Scientist: The target, a Rap1a immunity protein domain-containing protein from Vibrio agarilyticus, is: MLLMLSFSVQAEYTKDDESICVAGRTAAGLIMHYRQQGESAQDLFDYFGSVDVPKSVKSIYIKLVEQAYKLPKVSNLEYKEMAISQFEERTYALCKEQRSK

The starting 72-residue minibinder is: MKSSSKDKIKVFILLMLFLPLLKKFSKGKNSDIDRYYKRRIKAIFESLDLEELEEIGKEMVEIYKKIEAEAA

Predicted structure:
Amino acid sequence: MLLMLSFSVQAEYTKDDESICVAGRTAAGLIMHYRQQGESAQDLFDYFGSVDVPKSVKSIYIKLVEQAYKLPKVSNLEYKEMAISQFEERTYALCKEQRSK
Amino acid sequence: MKSSSKDKIKVFILLMLFLPLLKKFSKGKNSDIDRYYKRRIKAIFESLDLEELEEIGKEMVEIYKKIEAEAA
């Protein structure tokens, strides 16, 4: 009755969710860009480990770095651009899926 | 409702970390990539509700100061 209407509201994808997922997509693209440029994963981890920000934000960036560095670095510029775009789209799709449940 | 000031703070902090990150890892200040990502970050800021921005702006200023100090 009251519990089902008030507390069982299904998660819906809001404008705030879109803002988070767009921000996540942008972060993913930049991180993959540095991966494709040959930047050290450890340098990125050191940076995010040193900033004094909420852990929930820090963990987003650290996870993106981990995921980006599991994917191959490619030598061809067009393939680098595809790797960046594909990582962006993957990140955005996963974010939308998670925040729609 | 899932809309909350914590989600908006999270978006702001995510975006604010881009600027020191760009500063630390960019090879040139005027590269096409830097401008592309700065433009995308600006667009996200402009899409936010201005009234909600004002409510969290004081907290964001404090967080931004800490991020800038640590990125230097």

Where does it sit?

Colleague: On a mostly helical surface. The binder's first helix covers hydrophobic target residues, including Leu30, Tyr47, Val57 and Tyr61, while its second reaches target Thr26, His33 and Glu88. All structures and binding changes here are computed, not measured.

Scientist: Is the binder's Lys2Gln + Ile41Thr variant predicted to bind more strongly?

Colleague: No, it appears to bind more weakly than the start, our reference. Lys2 forms a salt bridge with target Asp17, which neutral glutamine cannot do, while Ile41 only grazes target Thr26. The variant has no reliable pose, so its contacts are unknown.

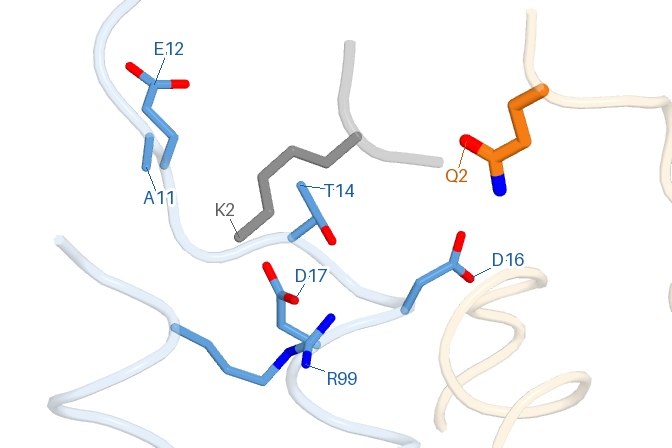
Lys2Gln overlaid on the earlier pose near target Asp17 and Arg99, with the old side chain gray, the new orange and target residues blue. These views use one predicted model apiece and draw its polar contacts as dashes; the text goes by what most predictions agree on, which may be fewer bonds.

Scientist: How should Leu14Asn + Lys66Met be ranked?

Colleague: Below the reference, by prediction, and without a dependable pose. Leu14 lies against target Val57, Ile60 and Tyr61, a greasy patch where a polar amide probably fits poorly. Lys66 only brushes target Asp52.

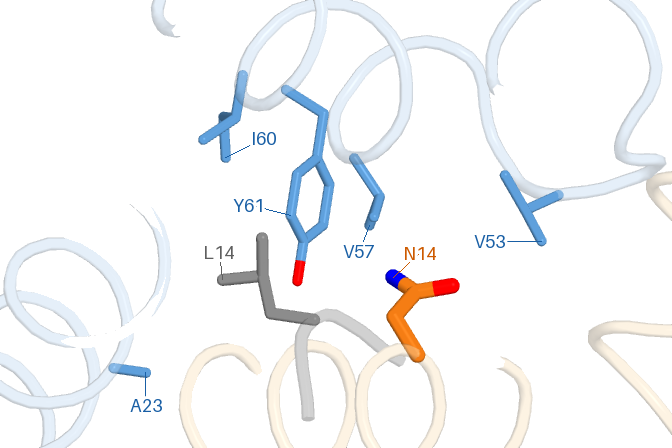
Leu14Asn overlaid on the earlier pose near target Val57, Ile60 and Tyr61.

Scientist: If we make Ser47Asn + Ile67Thr, do we lose affinity?

Colleague: Yes, predicted affinity falls, and the placement becomes uncertain. Threonine may weaken the hydrophobic contact that Ile67 makes with target Val53, though Ser47, on the fringe near target Lys15 and Ser19, changes too.

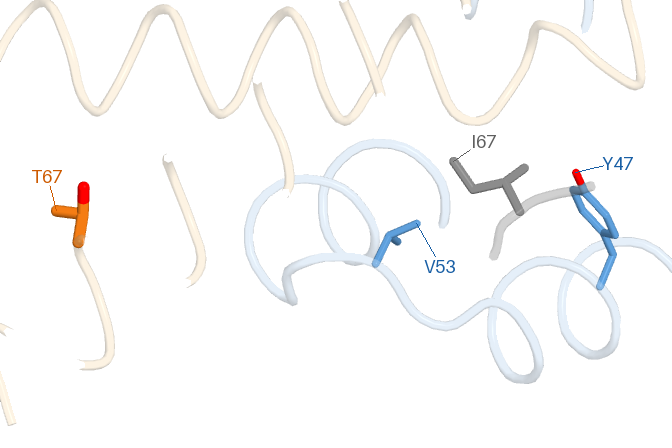
Ile67Thr overlaid on the earlier pose near target Tyr47 and Val53.

Scientist: Should Lys2Arg + Arg40Leu be considered a downgrade?

Colleague: Yes, a predicted downgrade, with no trustworthy pose. Arginine preserves the charge at position 2, but leucine cannot reproduce Arg40's hydrogen bond to target Thr26 or its salt bridge with Glu88. That seems the likelier cost.

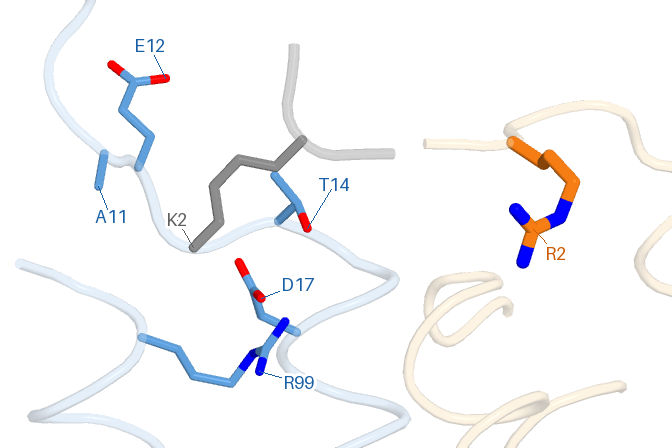
Lys2Arg overlaid on the earlier pose near target Asp17 and Arg99.

Scientist: Would Leu15Val + Arg40Tyr + Ile44Val be a stronger or weaker candidate?

Colleague: Weaker, the model suggests, and it finds no settled pose. Tyrosine removes the charge facing target Glu88, while the valines shorten side chains beside target Ala23 and Val22. Their effects cannot be separated.

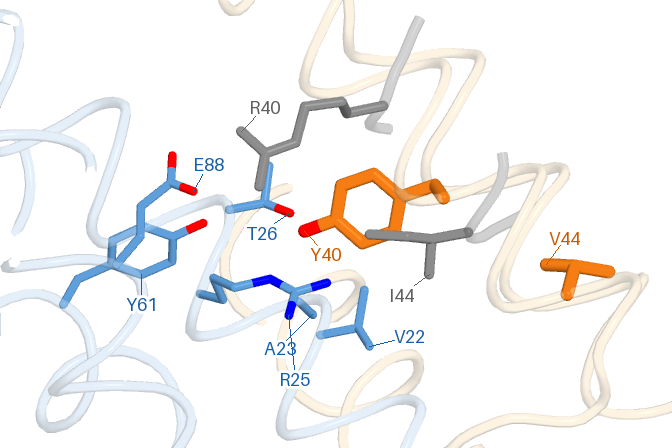
Arg40Tyr + Ile44Val overlaid on the earlier pose near target Val22, Thr26 and Glu88.

Scientist: Is Leu14Ile + Leu22Ile + Ile33Thr predicted to bind more strongly?

Colleague: Yes, it appears to, and it becomes the reference. Ile14 keeps its packing and backbone hydrogen bond with target Tyr61, though it loses Val57 and Ile60. Ile22 still meets target Leu30, and Thr33 still meets His33. Binder Phe18 gains target Phe48 but loses Thr26, and other contacts slip, so the gain has no obvious explanation.

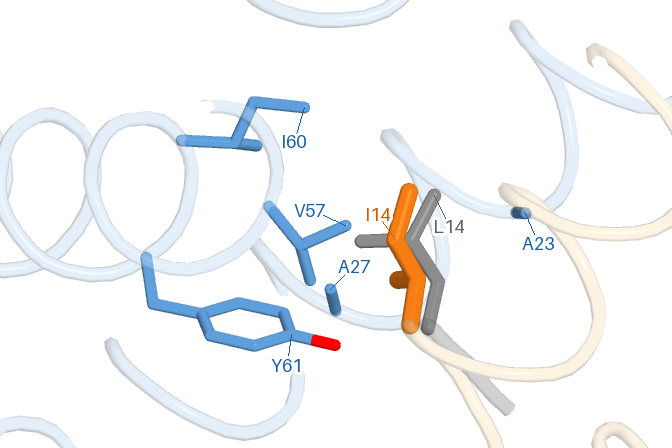
Leu14Ile beside target Val57, Ile60 and Tyr61.

Scientist: Where does Ser26Leu + Glu70Gln rank?

Colleague: Far below the reference in predicted binding, with no convincing pose. Ser26 only skims target Tyr34, and Glu70 now has no stable contact. Leucine might crowd the end of the first helix, but the contacts don't explain such a drop.

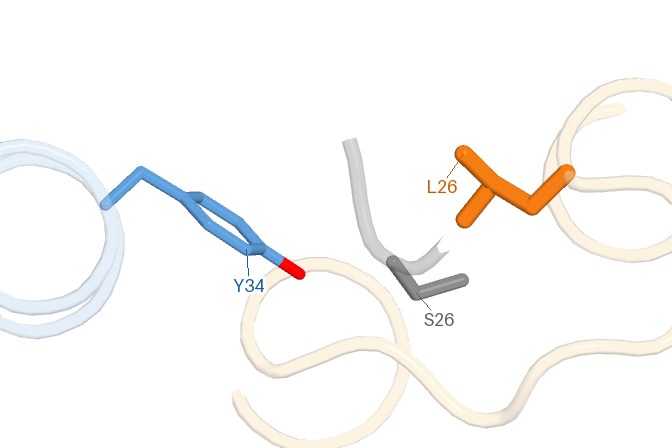
Ser26Leu overlaid on the earlier pose near target Tyr34.

Scientist: Do we lose affinity with Asp34Lys + Tyr37Leu?

Colleague: Yes, predicted affinity falls sharply, and the pose is unresolved. Binder Asp34 hydrogen-bonds to target Tyr34, while Tyr37 covers target Thr26, Gly29 and Leu30 and hydrogen-bonds to Glu88. Reversing the charge and removing the ring and hydroxyl probably disrupts both attachments.

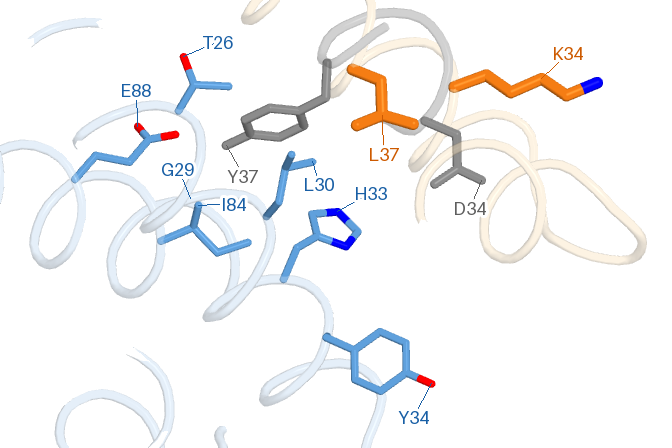
Asp34Lys + Tyr37Leu near target Leu30, Tyr34 and Glu88.

Scientist: Is Leu15Val + Lys24Arg a downgrade?

Colleague: No, a predicted upgrade, and our new reference. Valine eases away from target Ala23, while Arg24 rests on target Tyr47, which lysine hardly reached. Arginine's flat, charged end suits an aromatic ring, which may help. Binder Ile14 also regains target Val57, although backbone hydrogen bonds to Tyr47 disappear. Leu15Val featured in an earlier weaker variant, so its companions evidently matter.

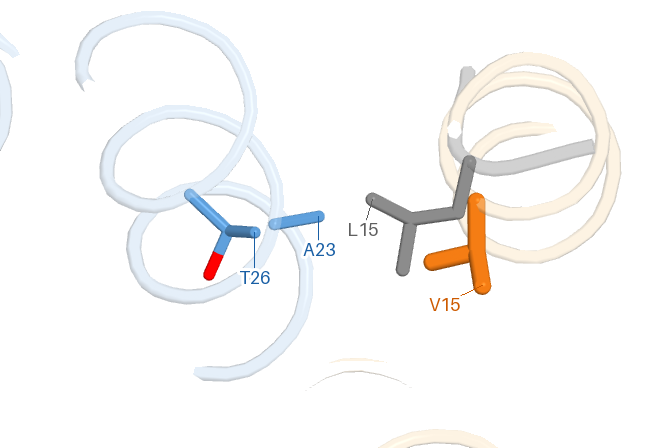
Leu15Val beside target Ala23 and Thr26.

Scientist: Would Ser4His + Leu21Met be stronger or weaker?

Colleague: Weaker, according to the model. Met21 keeps leucine's contacts with target Leu30, Tyr47 and Phe48, adding Ile31 and a backbone hydrogen bond to Tyr47. But His4 loses serine's hydrogen bond to target Asp16, and binder Ile14 leaves target Val57. Those losses, or methionine's flexibility, may outweigh the extra reach.

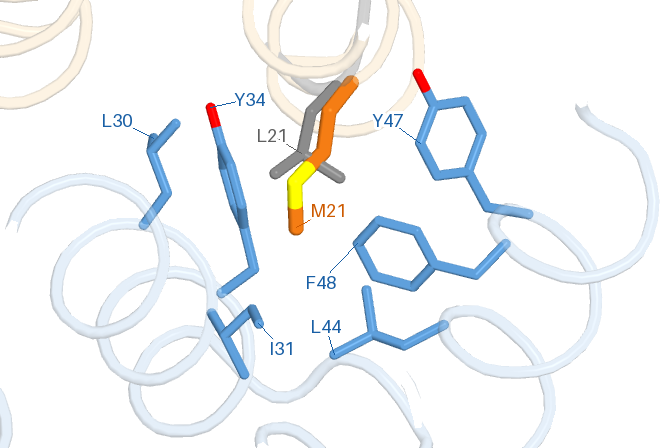
Leu21Met among target Leu30, Ile31, Tyr47 and Phe48.

Scientist: Is Phe18Ala + Ile44Phe predicted to bind more strongly?

Colleague: Yes, it appears stronger, and both swaps carry forward. Phe18 touches target Ala23, Thr26, Ala27, Leu30 and Tyr61, whereas alanine just skims the last two. Phe44 gives up isoleucine's contact with Thr26, and binder Arg40 now packs there. Perhaps moving the bulk lets the helices settle better, but the contacts alone don't account for the gain.

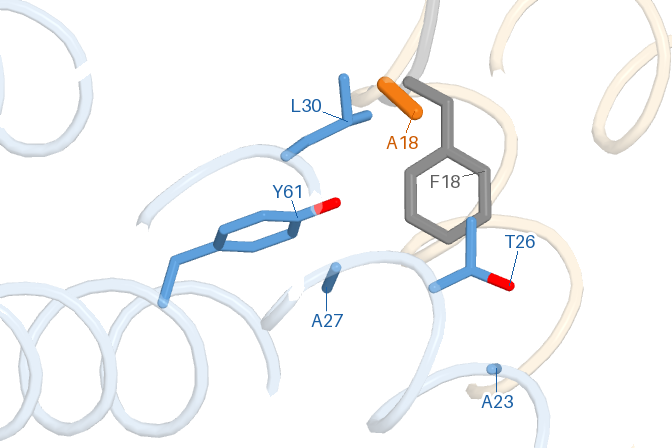
Phe18Ala near target Ala23, Thr26, Leu30 and Tyr61.

Scientist: How should Phe25Tyr + Asp34Glu be ranked?

Colleague: Far below the reference, as modelled, and with no clear pose. Phe25 nestles among target Tyr34, Glu39, Asp43, Leu44 and Tyr47, where an added hydroxyl may not fit. Binder Asp34 hydrogen-bonds to target His33 and Tyr34, and glutamate may overreach. Either conservative swap could be responsible.

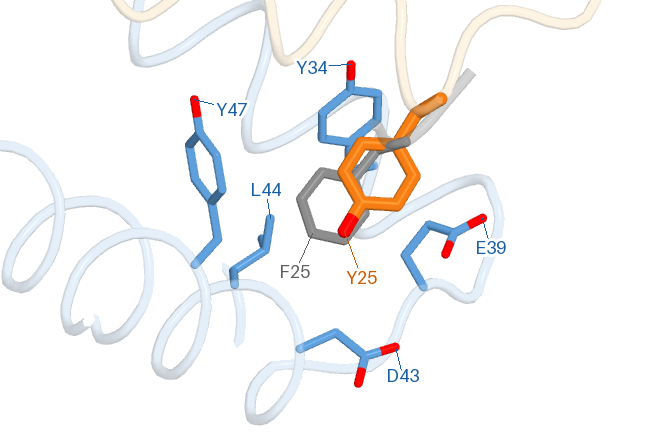
Phe25Tyr among target Tyr34, Leu44 and Tyr47.

Scientist: If we make Phe25Ala + Tyr37His, do we lose affinity?

Colleague: Yes, predicted affinity drops steeply, leaving no credible pose. Alanine would vacate the space Phe25 fills by target Leu44 and Tyr47. Histidine is shorter than tyrosine and probably cannot both cover target Leu30 and reach Glu88.

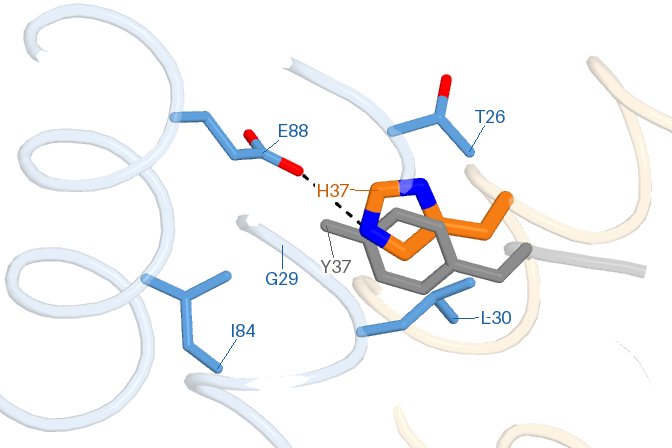
Tyr37His near target Thr26, Leu30 and Glu88.

Scientist: Should Ile14Leu + Arg40His count as a downgrade?

Colleague: Yes, a large predicted downgrade, with the placement in doubt. Ile14 now packs against target Ala23, Val57, Ile60 and Tyr61, though leucine was tolerated there at the start. Shorter, mostly neutral histidine is unlikely to keep the salt bridge to target Glu88. Every Arg40 replacement so far accompanies a loss, though never as a lone swap.

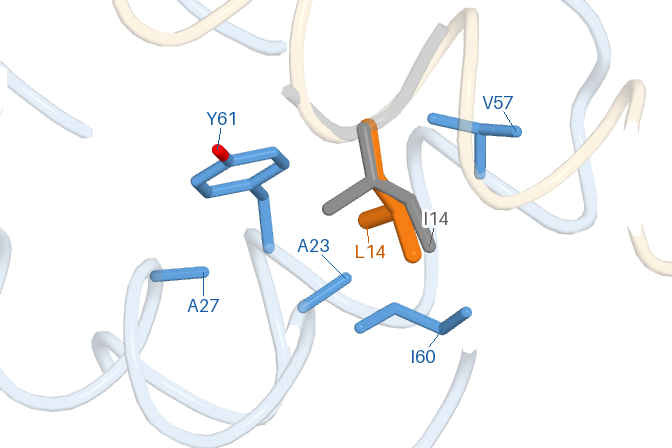
Ile14Leu beside target Ala23, Val57, Ile60 and Tyr61.

Scientist: Would Ser4His + Lys10Phe + Met16Gly be a stronger or weaker candidate?

Colleague: Weaker, the prediction says, despite added contacts. His4 hydrogen-bonds to target Asp16, which serine now scarcely reaches. Phe10 packs against target Ile20, Ser56, Val57 and Ile60, where lysine made only glancing contact. Position 16 makes no lasting target contact either way, but glycine may destabilize the first helix.

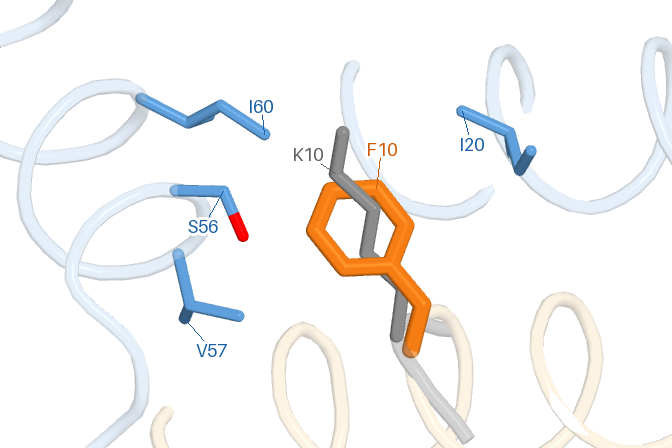
Lys10Phe beside target Ile20, Ser56, Val57 and Ile60.

Scientist: Is Leu17Trp + Lys27Asn predicted to bind more strongly?

Colleague: No, it appears to bind much more weakly. Trp17 keeps target Val51 and Val53 but loses Tyr61, and binder Ile14 loses target Ile60, suggesting that the ring is too bulky. Neutral Asn27 also gives up the salt bridge with target Glu39.

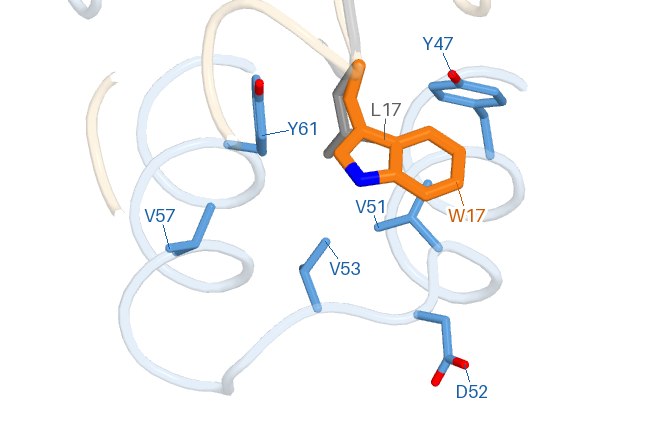
Leu17Trp near target Val51, Val53 and Tyr61.

Scientist: Where does Ile22Val + Tyr37Val rank?

Colleague: Far below the reference in the predictions. Both valines touch target Leu30, but position 37 loses target Thr26, Gly29 and Glu88, and binder Asp34 loses its hydrogen bonds. The third helix gains contacts around target Asp52 and Val53, apparently too little to compensate. Losing the tyrosine is the likelier cause.

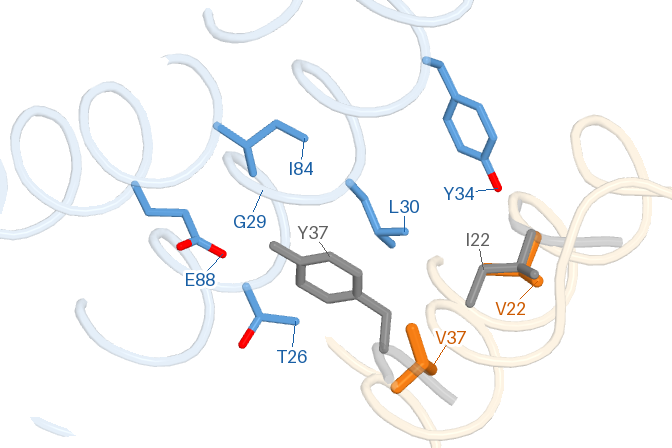
Ile22Val + Tyr37Val near target Thr26, Leu30 and Glu88.

Scientist: Which design comes out best overall?

Colleague: The one carrying Leu14Ile + Leu15Val + Phe18Ala + Leu22Ile + Lys24Arg + Ile33Thr + Ile44Phe. It is predicted to bind far better than the start, with a confidently modelled interface: MKSSSKDKIKVFIIVMLALPLIKRFSKGKNSDTDRYYKRRIKAFFESLDLEELEEIGKEMVEIYKKIEAEAA

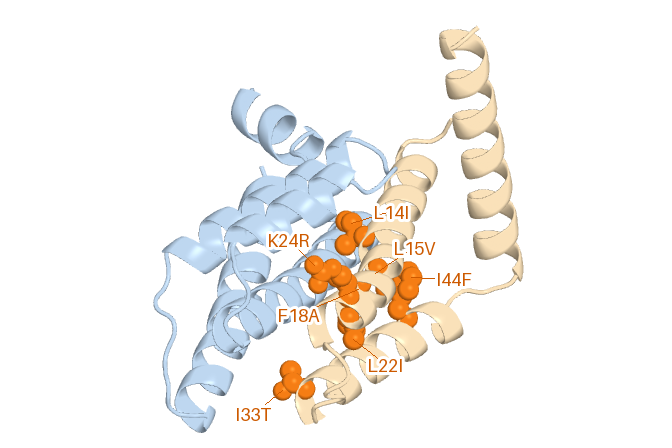
The final complex, with the target pale blue, the binder pale orange and side chains that differ from the start as orange spheres.

Scientist: So what does this target want from a binder?

Colleague: The predictions favor a hydrophobic first helix with moderately sized side chains: Ile14 and Leu17 against the target's Val51 to Tyr61 stretch, Leu21 and Ile22 on target Leu30, and Phe25 between target Tyr34 and Tyr47. Alanine suffices at binder position 18, at least alongside Phe44.

They also favor specific polar partners: binder Lys27 for target Glu39, Asp34 for target His33 and Tyr34, and both Tyr37 and Arg40 for target Thr26 and Glu88.

Since swaps came in groups, individual preferences remain inferences. The predictions argue against a polar residue at binder position 14, tryptophan at 17, glycine within the first helix, and replacing Phe25, Tyr37 or Arg40. They do not reward extra contacts for their own sake.